User: What surface does this minibinder cover on its target, N(6)-L-threonylcarbamoyladenine synthase?

Target: MSVILHIETATELCSVAVSQDAAIIFQTDNLQKDNKDSEPQAKKGTNHASALGVMVDEALSFTDNHAIPFDAVAVSSGPGSYTGLRIGVSMAKGIAYGRGLKLLSVPTLKVLCTPVLLVHDDLPEEALLCPMLDARRMEVYAALYTRALKAVEDVAPVVVDEHTFEQYLNERPIYFFGNGAEKCKQVIKHPNAHFLEGVPLLAKYMSPLAERKFLTEDFEDVAYFEPNYLKEFQATKPKNLL

Starting binder: MKNLTEEERFEIVNEMLKEIVKEEKEYLDNNPGATKEEIIAFLRKKFDKLKEKGFKSMAHFLFSEFVEIVKKVY

Modelled complex:
């Protein structure tokens, strides 16, 4: 038995969910409701930190009103937005410390794969999943996973060009998705490259991996846990400083 | 099953996963001498039911996650 609060803040789309024994019993997000775009969009004009605070307060009020005590807090650990990850991890650590809960982390790119696995039941056995988050310019944060979410290429910043993952594309289909995938679609024309649209990064999709981590006691140290930033702060070096 | 929304699909998967976790615990409690291979065979039967309901990709992923723990522990 497990009651887990899930926090996802690696992009501008921010969400919170509560699971009880893997079932989602509460969820909320800042998703733009009347979105004309095929891709998920966050509501504009809200402070990311205050939006998360409201969502967390709603989740805690729901469980407190139903007398359902939490066992753990799970946080999407990155990579992604530096500011978003810092806010989400700080909130998760604060709740875990203040309520004496276990802290769990789930890699953000694996969270993004979950809705694909849920919806696309016909993926070829040899297919690779390539979740992608925007990392500015022509870079993305990406990994290559099997359908079992085993890494063929570990998560890294990737400079996207027409040869990106070509050695894998020559042998097998790759399914690209996430808010970084549009950059790849512009330059990767390989016939084995498939682009999935509308794949949401939402906290509820953390629950399968968070449940296993809770049941196997795969906990983070509340004092020392940090998000996976992948990139140190990169200041653009001015060519004409001198 | 084929006309299910994403939310309905996720609810079914989560309900079946809850049952599989319960059955795994009961199996291990009732079979303290079970081998790694026997435990994996038990789990395969449970996740095959999830595949048969039209959740092949999720079942493949979840089965792999369960098997990894068995290999670490047993």
């Amino acid at each position: 038995m497990s009651v887990i609060l899930h926090i996802e803040t690696a992009t501008e789309l921010c969400s919170v969910a509560v699971s009880q024994d893997a079932a989602i019993i509460f969820q909320t997000d800042n998703l733009q409701k009347d979105n004309k775009d095929s891709e998920p969009q966050a509501k504009k004009g809200t402070n990311h930190a205050s939006a998360l605070g409201v969502m967390v307060d709603e989740a805690l009020s729901f469980t407190d009103n139903h007398a359902i005590p939490f066992d753990a807090v799970a946080v999407s650990s990155g990579p992604g937005s530096y500011t978003g990850l810092r806010i989400g991890v700080s909130m998760a650590k604060g709740i875990a410390y203040g309520r004496g809960l276990k802290l769990l982390s789930v890699p953000t790119l694996k969270v993004l794969c979950t809705p694909v696995l849920l919806v696309h039941d016909d993926l070829p056995e040899e297919a690779l999943l390539c979740p992608m988050l925007d990392a500015r310019r022509m870079e993305v944060y990406a990994a290559l996973y099997t359908r079992a979410l085993k890494a063929v290429e570990d998560v890294a910043p990737v400079v996207v060009d027409e040869h990106t993952f070509e050695q894998y594309l020559n042998e097998r289909p790759i399914y690209f998705f996430g808010n970084g995938a549009e950059k790849c679609k512009q330059v990767i024309k390989h016939p084995n490259a498939h682009f999935l649209e509308g794949v949401p990064l939402l906290a509820k999709y953390m629950s399968p991996l968070a449940e296993r981590k809770f049941l196997t006691e795969d906990f983070e140290d509340v004092a020392y846990f940090e998000p996976n930033y992948l990139k140190e702060f990169q200041a653009t070096k001015p060519k004409n400083l001198l | 099953m084929k006309n299910l929304t994403e939310e309905e699909r996720f609810e079914i998967v989560n309900e079946m996963l809850k049952e599989i976790v319960k059955e795994e615990k009961e199996y291990l409690d009732n079979n303290p001498g079970a081998t790694k291979e026997e435990i994996i065979a038990f789990l395969r039967k449970k996740f095959d039911k999830l595949k048969e309901k039209g959740f092949k990709s999720m079942a493949h992923f979840l089965f792999s996650e369960f098997v990894e723990i068995v290999k670490k522990v047993y």

Reply: It covers a largely hydrophobic patch formed by target Leu117, Leu118, Tyr205, Pro208 and Leu209, bordered by charged residues such as Asp121, Arg147, Lys150, Lys204 and Arg212. The binder lays its first and third helices across it. It has only 74 residues, so higher numbers always belong to the target. All structures and outcomes here come from computation, with nothing measured in an experiment.

User: Each step is compared with the best design so far, the reference. What do K18Y, F61H and L62E do to the starting binder?

Reply: Computed binding goes down sharply. In helix 3, His61 gains a hydrogen bond to the Ala148 backbone but loses the contact Phe61 makes with Leu209, while Glu62 puts a charge near Pro208. Tyr18, in helix 1, adds target Ala22 to its contact with target Asp21. Polar groups on a hydrophobic patch are a plausible cause, though no mutation is isolated.

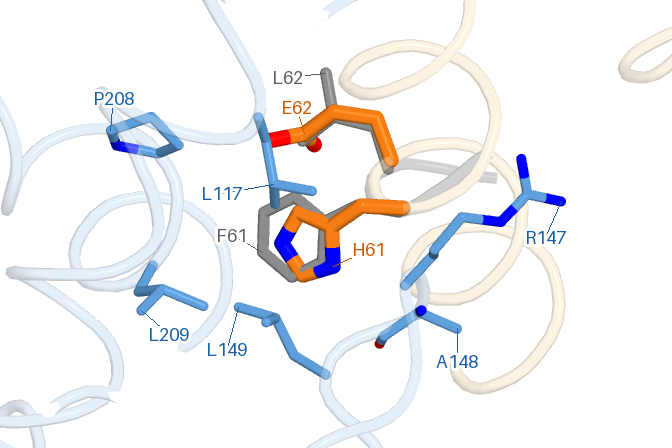
F61H and L62E near target Leu117, Ala148, Pro208 and Leu209, with old side chains gray, new ones orange and target residues blue. In every panel, a dashed line is a polar contact in that particular model; the description keeps to bonds found in a majority of the models.

User: What about F55R, M58Q and L62F?

Reply: They bring a large predicted loss. Originally, the binder's Met58 rests against Leu117 and Leu118, its loop residue Phe55 grazes Asp121, and its Leu62 grazes Pro208. The mutant cannot be placed reliably on the target, so there are no new contacts to interpret.

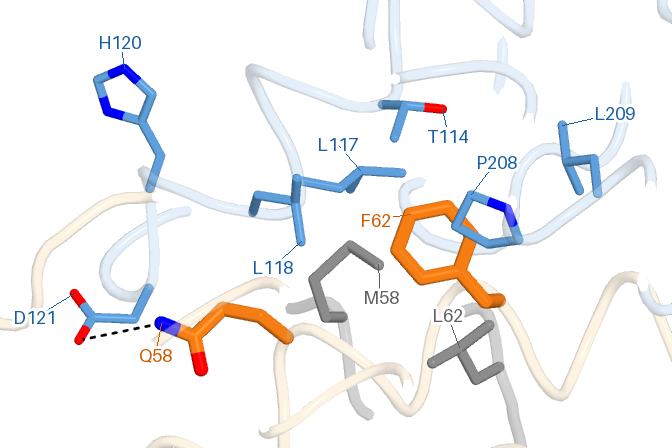
M58Q and L62F beside target Leu117, Leu118 and Pro208.

User: And E11R with S57N?

Reply: This pair is expected to enhance affinity, and it becomes the reference. Like serine, Asn57 in helix 3 touches Leu117 and hydrogen-bonds to the His120 backbone, but its longer amide also reaches Leu123 and bonds to Arg147. Binder position 11 has no lasting target contact either way, so Asn57 is the likelier, though unproven, contributor.

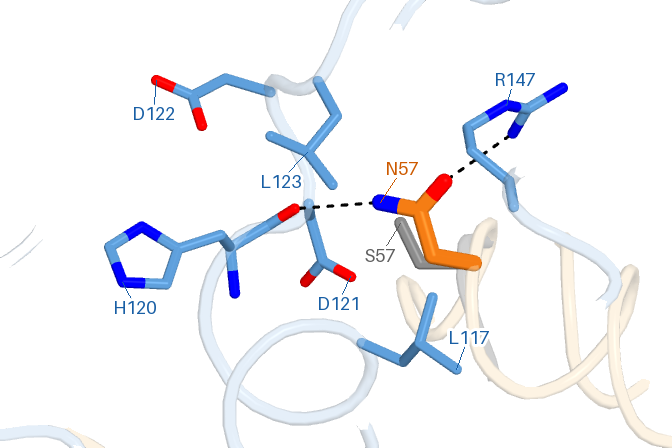
S57N among target Leu117, His120, Leu123 and Arg147.

User: What does H60Y do?

Reply: Computed binding stays about level, and the reference stands. Both rings lie against Arg147 and Ala148 from helix 3, and the larger tyrosine finds no new partner.

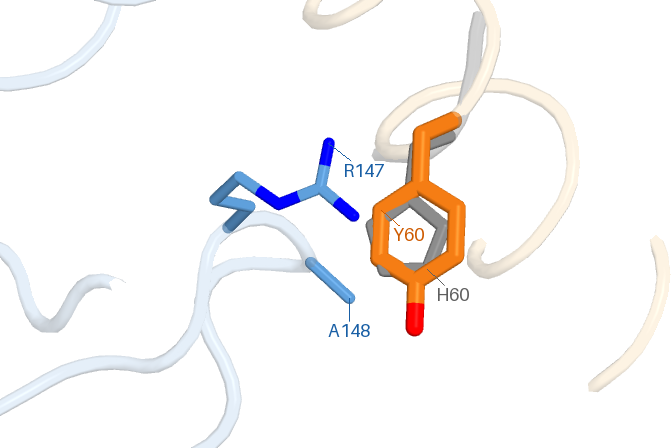
H60Y next to target Arg147 and Ala148.

User: How about K18Y with I69Q?

Reply: There is no real predicted change, so neither is kept. Tyr18 adds a hydrogen bond to target Asp21, and Gln69, late in helix 3, touches Arg212 and Thr216 as isoleucine does. Both sites appear tolerant, which suggests that K18Y is not the main problem in the first step.

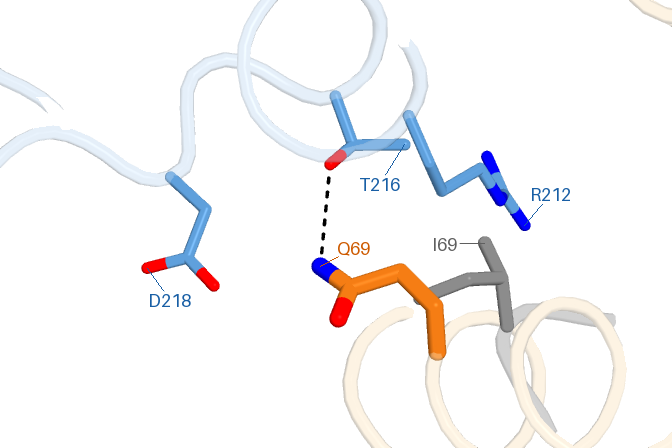
I69Q near target Arg212 and Thr216.

User: What happens with E6A, H60Y and E65Q together?

Reply: Computed binding goes up, and all three enter the reference. Ala6, in helix 1, only brushes Leu118, Val119 and Tyr205, giving up glutamate's salt bridge to Lys204 and hydrogen bond to Tyr205. Gln65, in helix 3, trades a salt bridge with Lys150 for a hydrogen bond to the Ala148 backbone. Since H60Y alone is neutral, the benefit may come from removing one or both glutamates, whose charges are costly to shield from water beside hydrophobic residues.

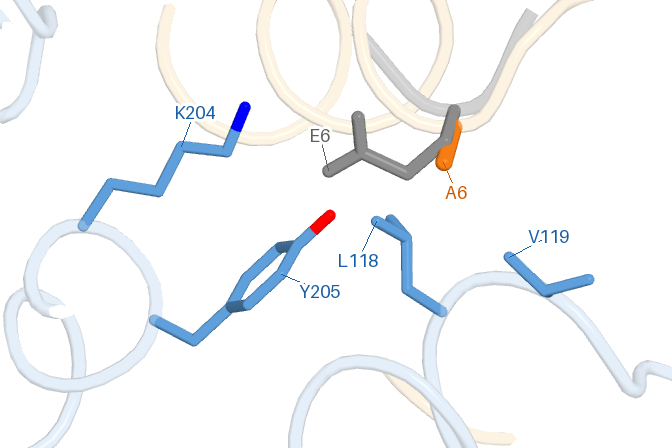
E6A facing target Leu118, Val119, Lys204 and Tyr205.

User: Where do K56R and N57F lead?

Reply: To a large predicted loss. Phe57 still touches Leu117 and Leu123, but its ring cannot make asparagine's hydrogen bonds to Arg147 and the His120 backbone. Next door, Arg56 adds a bond to the Leu123 backbone yet brings its positive charge close to Arg147. Either mutation could be responsible.

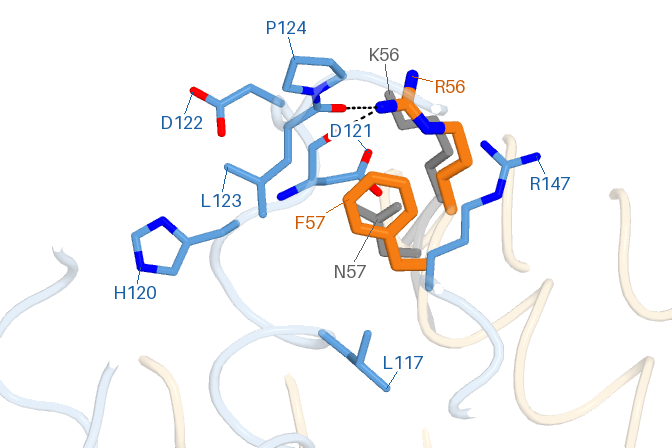
N57F and K56R by target His120, Asp121, Leu123 and Arg147.

User: And F61L by itself?

Reply: It is expected to reduce affinity greatly. Leu61 retains Leu117, Ala148 and Leu149 but no longer reaches Leu209. Because the mutation stands alone, it shows that hydrophobicity is not enough here. The site probably needs the size and flat shape of the phenyl ring.

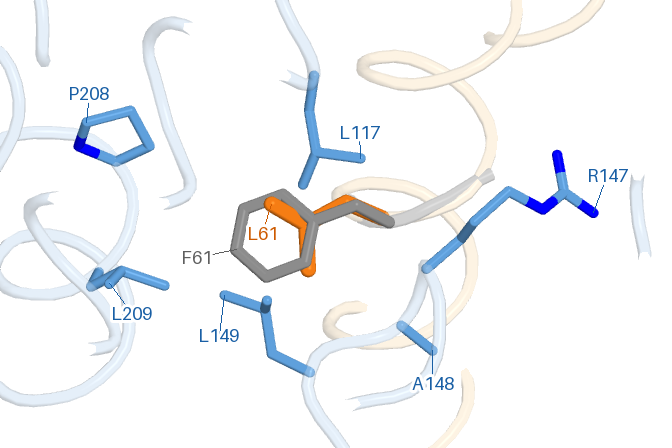
F61L amid target Leu117, Ala148, Leu149 and Leu209.

User: What about F61W, along with F55Q and I69T?

Reply: Computed binding falls steeply. Trp61 keeps all of phenylalanine's partners and adds Pro208, Thr69 gains a hydrogen bond to Arg212, and Gln55 loses a faint touch on Asp121. These contacts do not explain the drop. Tryptophan may be too bulky, but the other mutations could also be the cause.

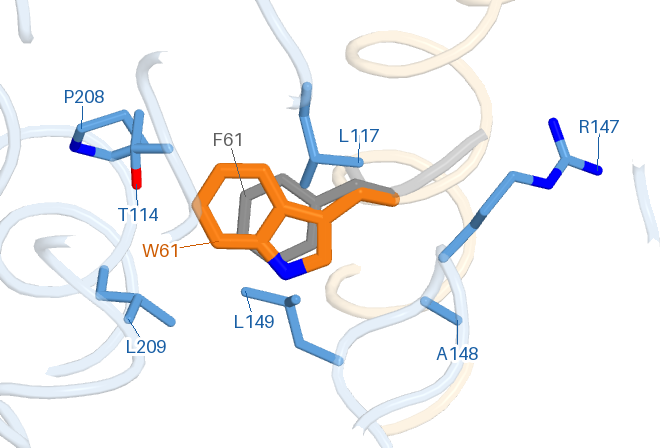
F61W with target Leu117, Leu149, Pro208 and Leu209.

User: How do F10W and N57E fare?

Reply: They give a predicted loss. Trp10, in helix 1, keeps phenylalanine's place among target Ile24, Leu118 and Tyr205, adding Thr114 and a bond to the Lys204 backbone. Glu57 forms a salt bridge with Arg147 but drops the bond to the His120 backbone. Meanwhile, binder Arg9 loses its salt bridge to Asp121, and binder Asn14 leaves target Ala22. The new contacts may come at the expense of their neighbours.

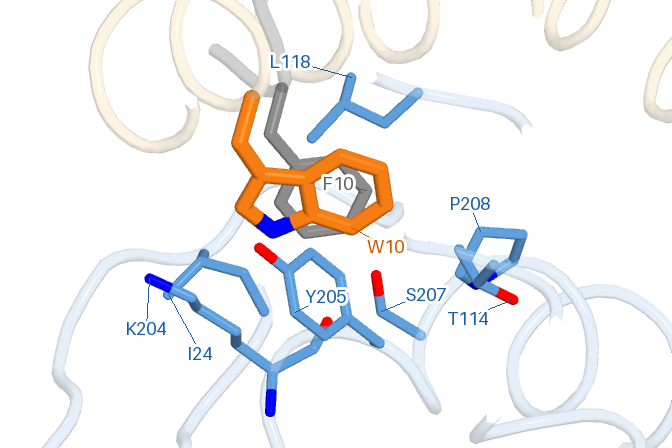
F10W near target Ile24, Thr114, Leu118, Lys204 and Tyr205.

User: What does A6G do?

Reply: Computed binding goes down. Gly6 remains in slight contact with Leu118 and Val119 but loses its faint touch on Tyr205. Glycine also favors helices much less than alanine does, so it may loosen the start of helix 1.

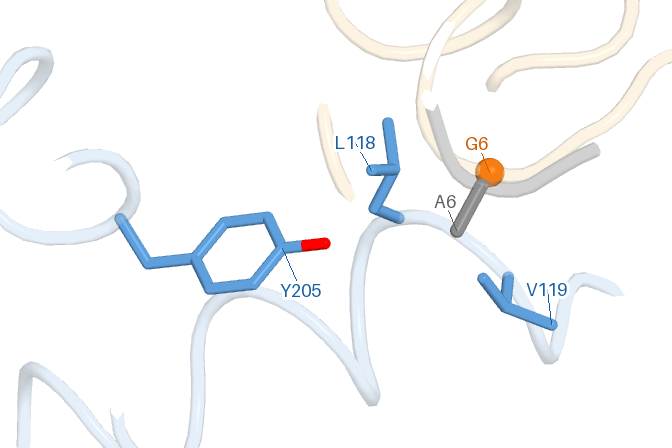
A6G opposite target Leu118, Val119 and Tyr205.

User: And E7R with L62R?

Reply: Predicted affinity is essentially unchanged, so the reference stays. In helix 1, Arg7 replaces a salt bridge to Lys204 with like-charge proximity and loses a hydrogen bond to target Gln27. Arg62 leans on Pro208 and pairs with Glu211, though it also nears the positive Arg212. The effects may cancel, or each may be small.

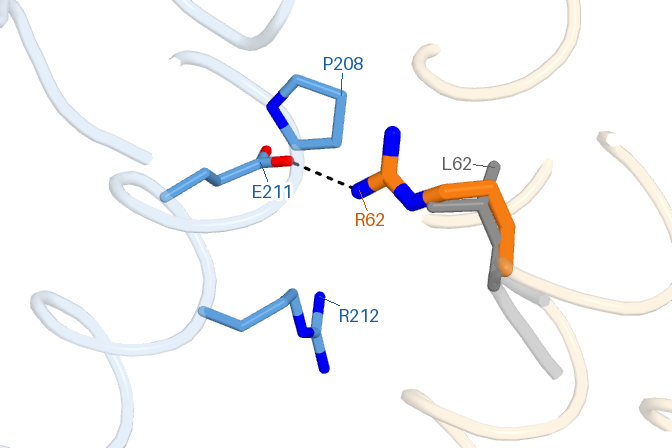
L62R beside target Pro208, Glu211 and Arg212.

User: What comes of V67K?

Reply: A predicted gain, which makes this the new reference. Neither valine nor lysine at this helix 3 position has a steady target contact. Elsewhere, binder Asn14 shifts from target Ala22 to Ala23 and Ile24, bonding to the Ile24 backbone, and binder Phe10 loses Pro208. The contacts offer no direct explanation, though lysine suits a helix better than valine and may act through the binder's fold.

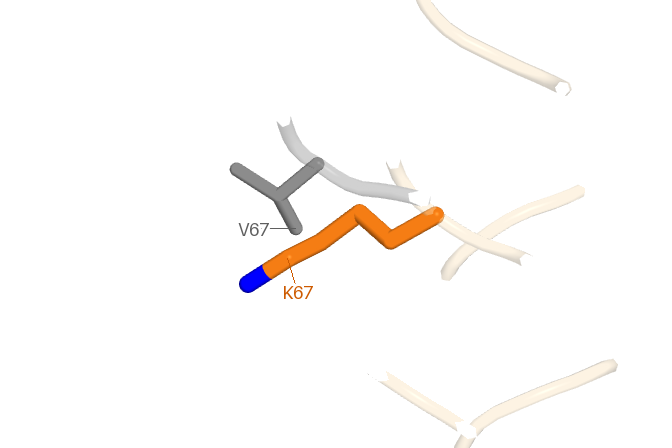
V67K, with no target residue close enough to be drawn.

User: What if A6G and N57E are combined?

Reply: They are expected to reduce affinity. Gly6 skims Leu118 and Val119 as alanine does. Glu57 pairs with Arg147 and bonds to the Leu123 backbone, but gives up the backbone bonds to His120 and Asp121. Unlike asparagine, a charged glutamate cannot donate hydrogen bonds to backbone carbonyls. Still, A6G alone already gives a predicted loss, so the share due to Glu57 is uncertain.

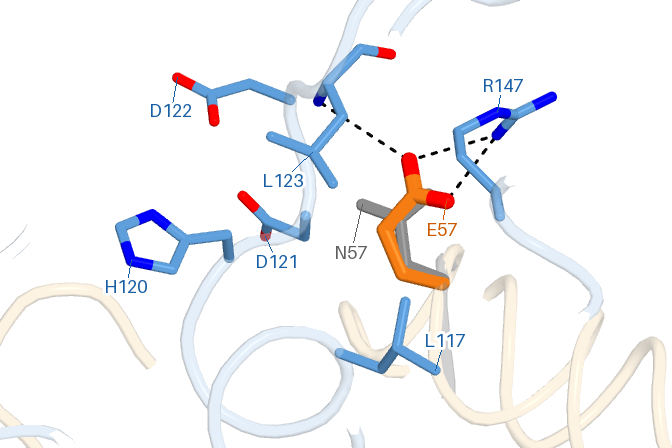
N57E among target His120, Asp121, Leu123 and Arg147.

User: How about E7L?

Reply: Computed binding holds steady, and the mutation is not kept. Leu7 only brushes Lys204, where glutamate forms a salt bridge. That pair seems to contribute little, as is common for ion pairs exposed to water.

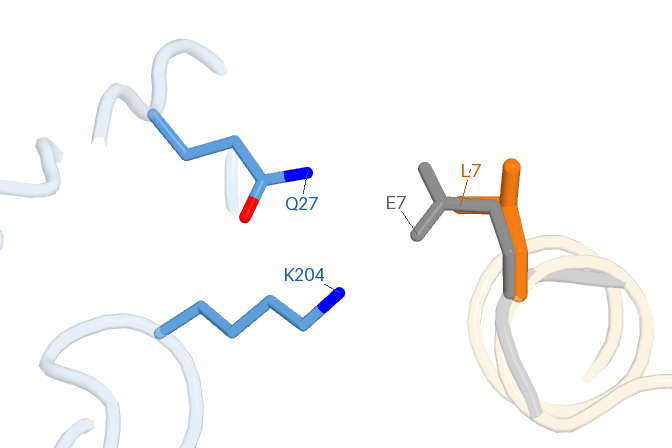
E7L near target Gln27 and Lys204.

User: And L17K with Y60H?

Reply: The prediction shows no meaningful shift, leaving the reference in place. Lys17, in helix 1, meets target Ala22 just as leucine does, and His60 matches tyrosine's contacts with Arg147 and Ala148. This agrees with the earlier swap at position 60.

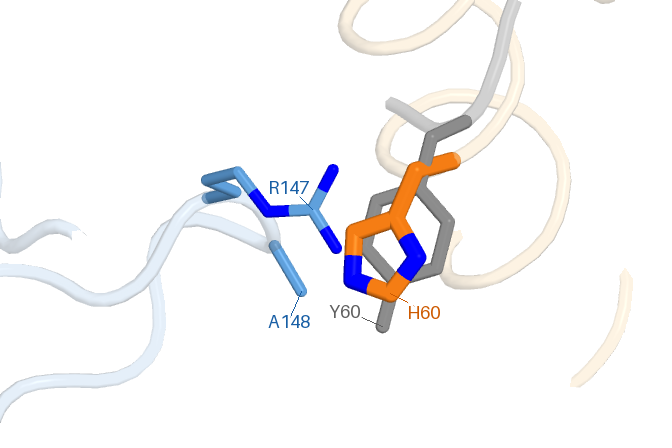
Y60H against target Arg147 and Ala148.

User: What do M58L and E68L do?

Reply: They are expected to reduce affinity severely. Both lie in helix 3. Leu58 keeps Leu117 and Leu118 but falls short of Thr114, which the longer, more flexible methionine reaches. Leu68 still touches Arg212 but loses the salt bridge to Lys150. Poorer fit, the missing charge, or both could account for it.

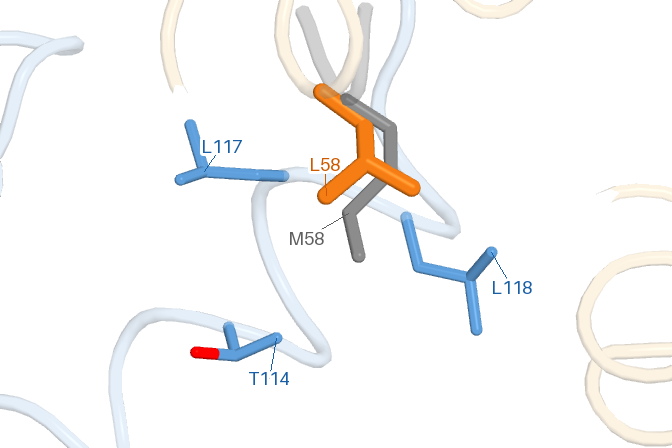
M58L by target Thr114, Leu117 and Leu118.

User: What about Q65M?

Reply: Predicted affinity is about the same, so it is not adopted. In the current reference, Gln65 hydrogen-bonds to Arg212, and Met65 exchanges that bond for nonpolar contact with Leu209 and Arg212. Either uncharged side chain appears to suit this border.

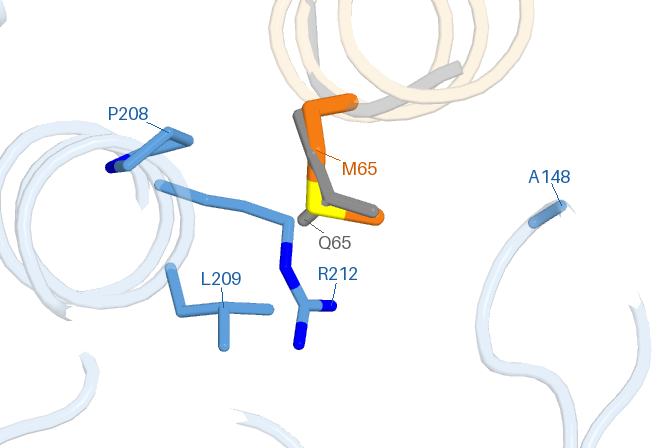
Q65M near target Leu209 and Arg212.

User: Which design is best overall?

Reply: The one carrying E6A, E11R, S57N, H60Y, E65Q and V67K. It shows a large predicted gain over the start, with a confidently modelled interface.

Final binder: MKNLTAEERFRIVNEMLKEIVKEEKEYLDNNPGATKEEIIAFLRKKFDKLKEKGFKNMAYFLFSQFKEIVKKVY

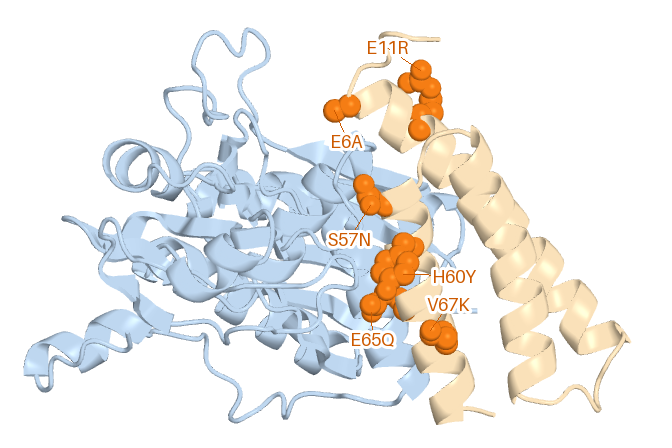
The whole final complex, with the target pale blue, the binder pale orange and side chains that differ from the start as orange spheres.

User: So what does this target want from a binder?

Reply: The predictions favor a closely fitted hydrophobic centre. The clearest case is binder Phe61, spanning Leu117, Leu149 and Leu209. Binder Met58 and Phe10 cover the patch around Leu118 and are worth keeping, although neither is changed alone. At binder position 57, the favored side chain is asparagine, a small neutral amide that bonds to both Arg147 and the backbone of the His120 loop.

Around that centre, the predictions favor alanine at binder position 6, glutamine or methionine at 65, and lysine at 67, away from the target. Binder Glu68 may matter for its pairing with Lys150, while positions 7, 17, 18, 60 and 69 appear more forgiving.

They argue against leucine at 61 and glycine at 6 and, less certainly, against other replacements at 61, tryptophan at 10, phenylalanine or glutamate at 57, and glutamine or leucine at 58. An extra contact or salt bridge is no guarantee of better predicted binding.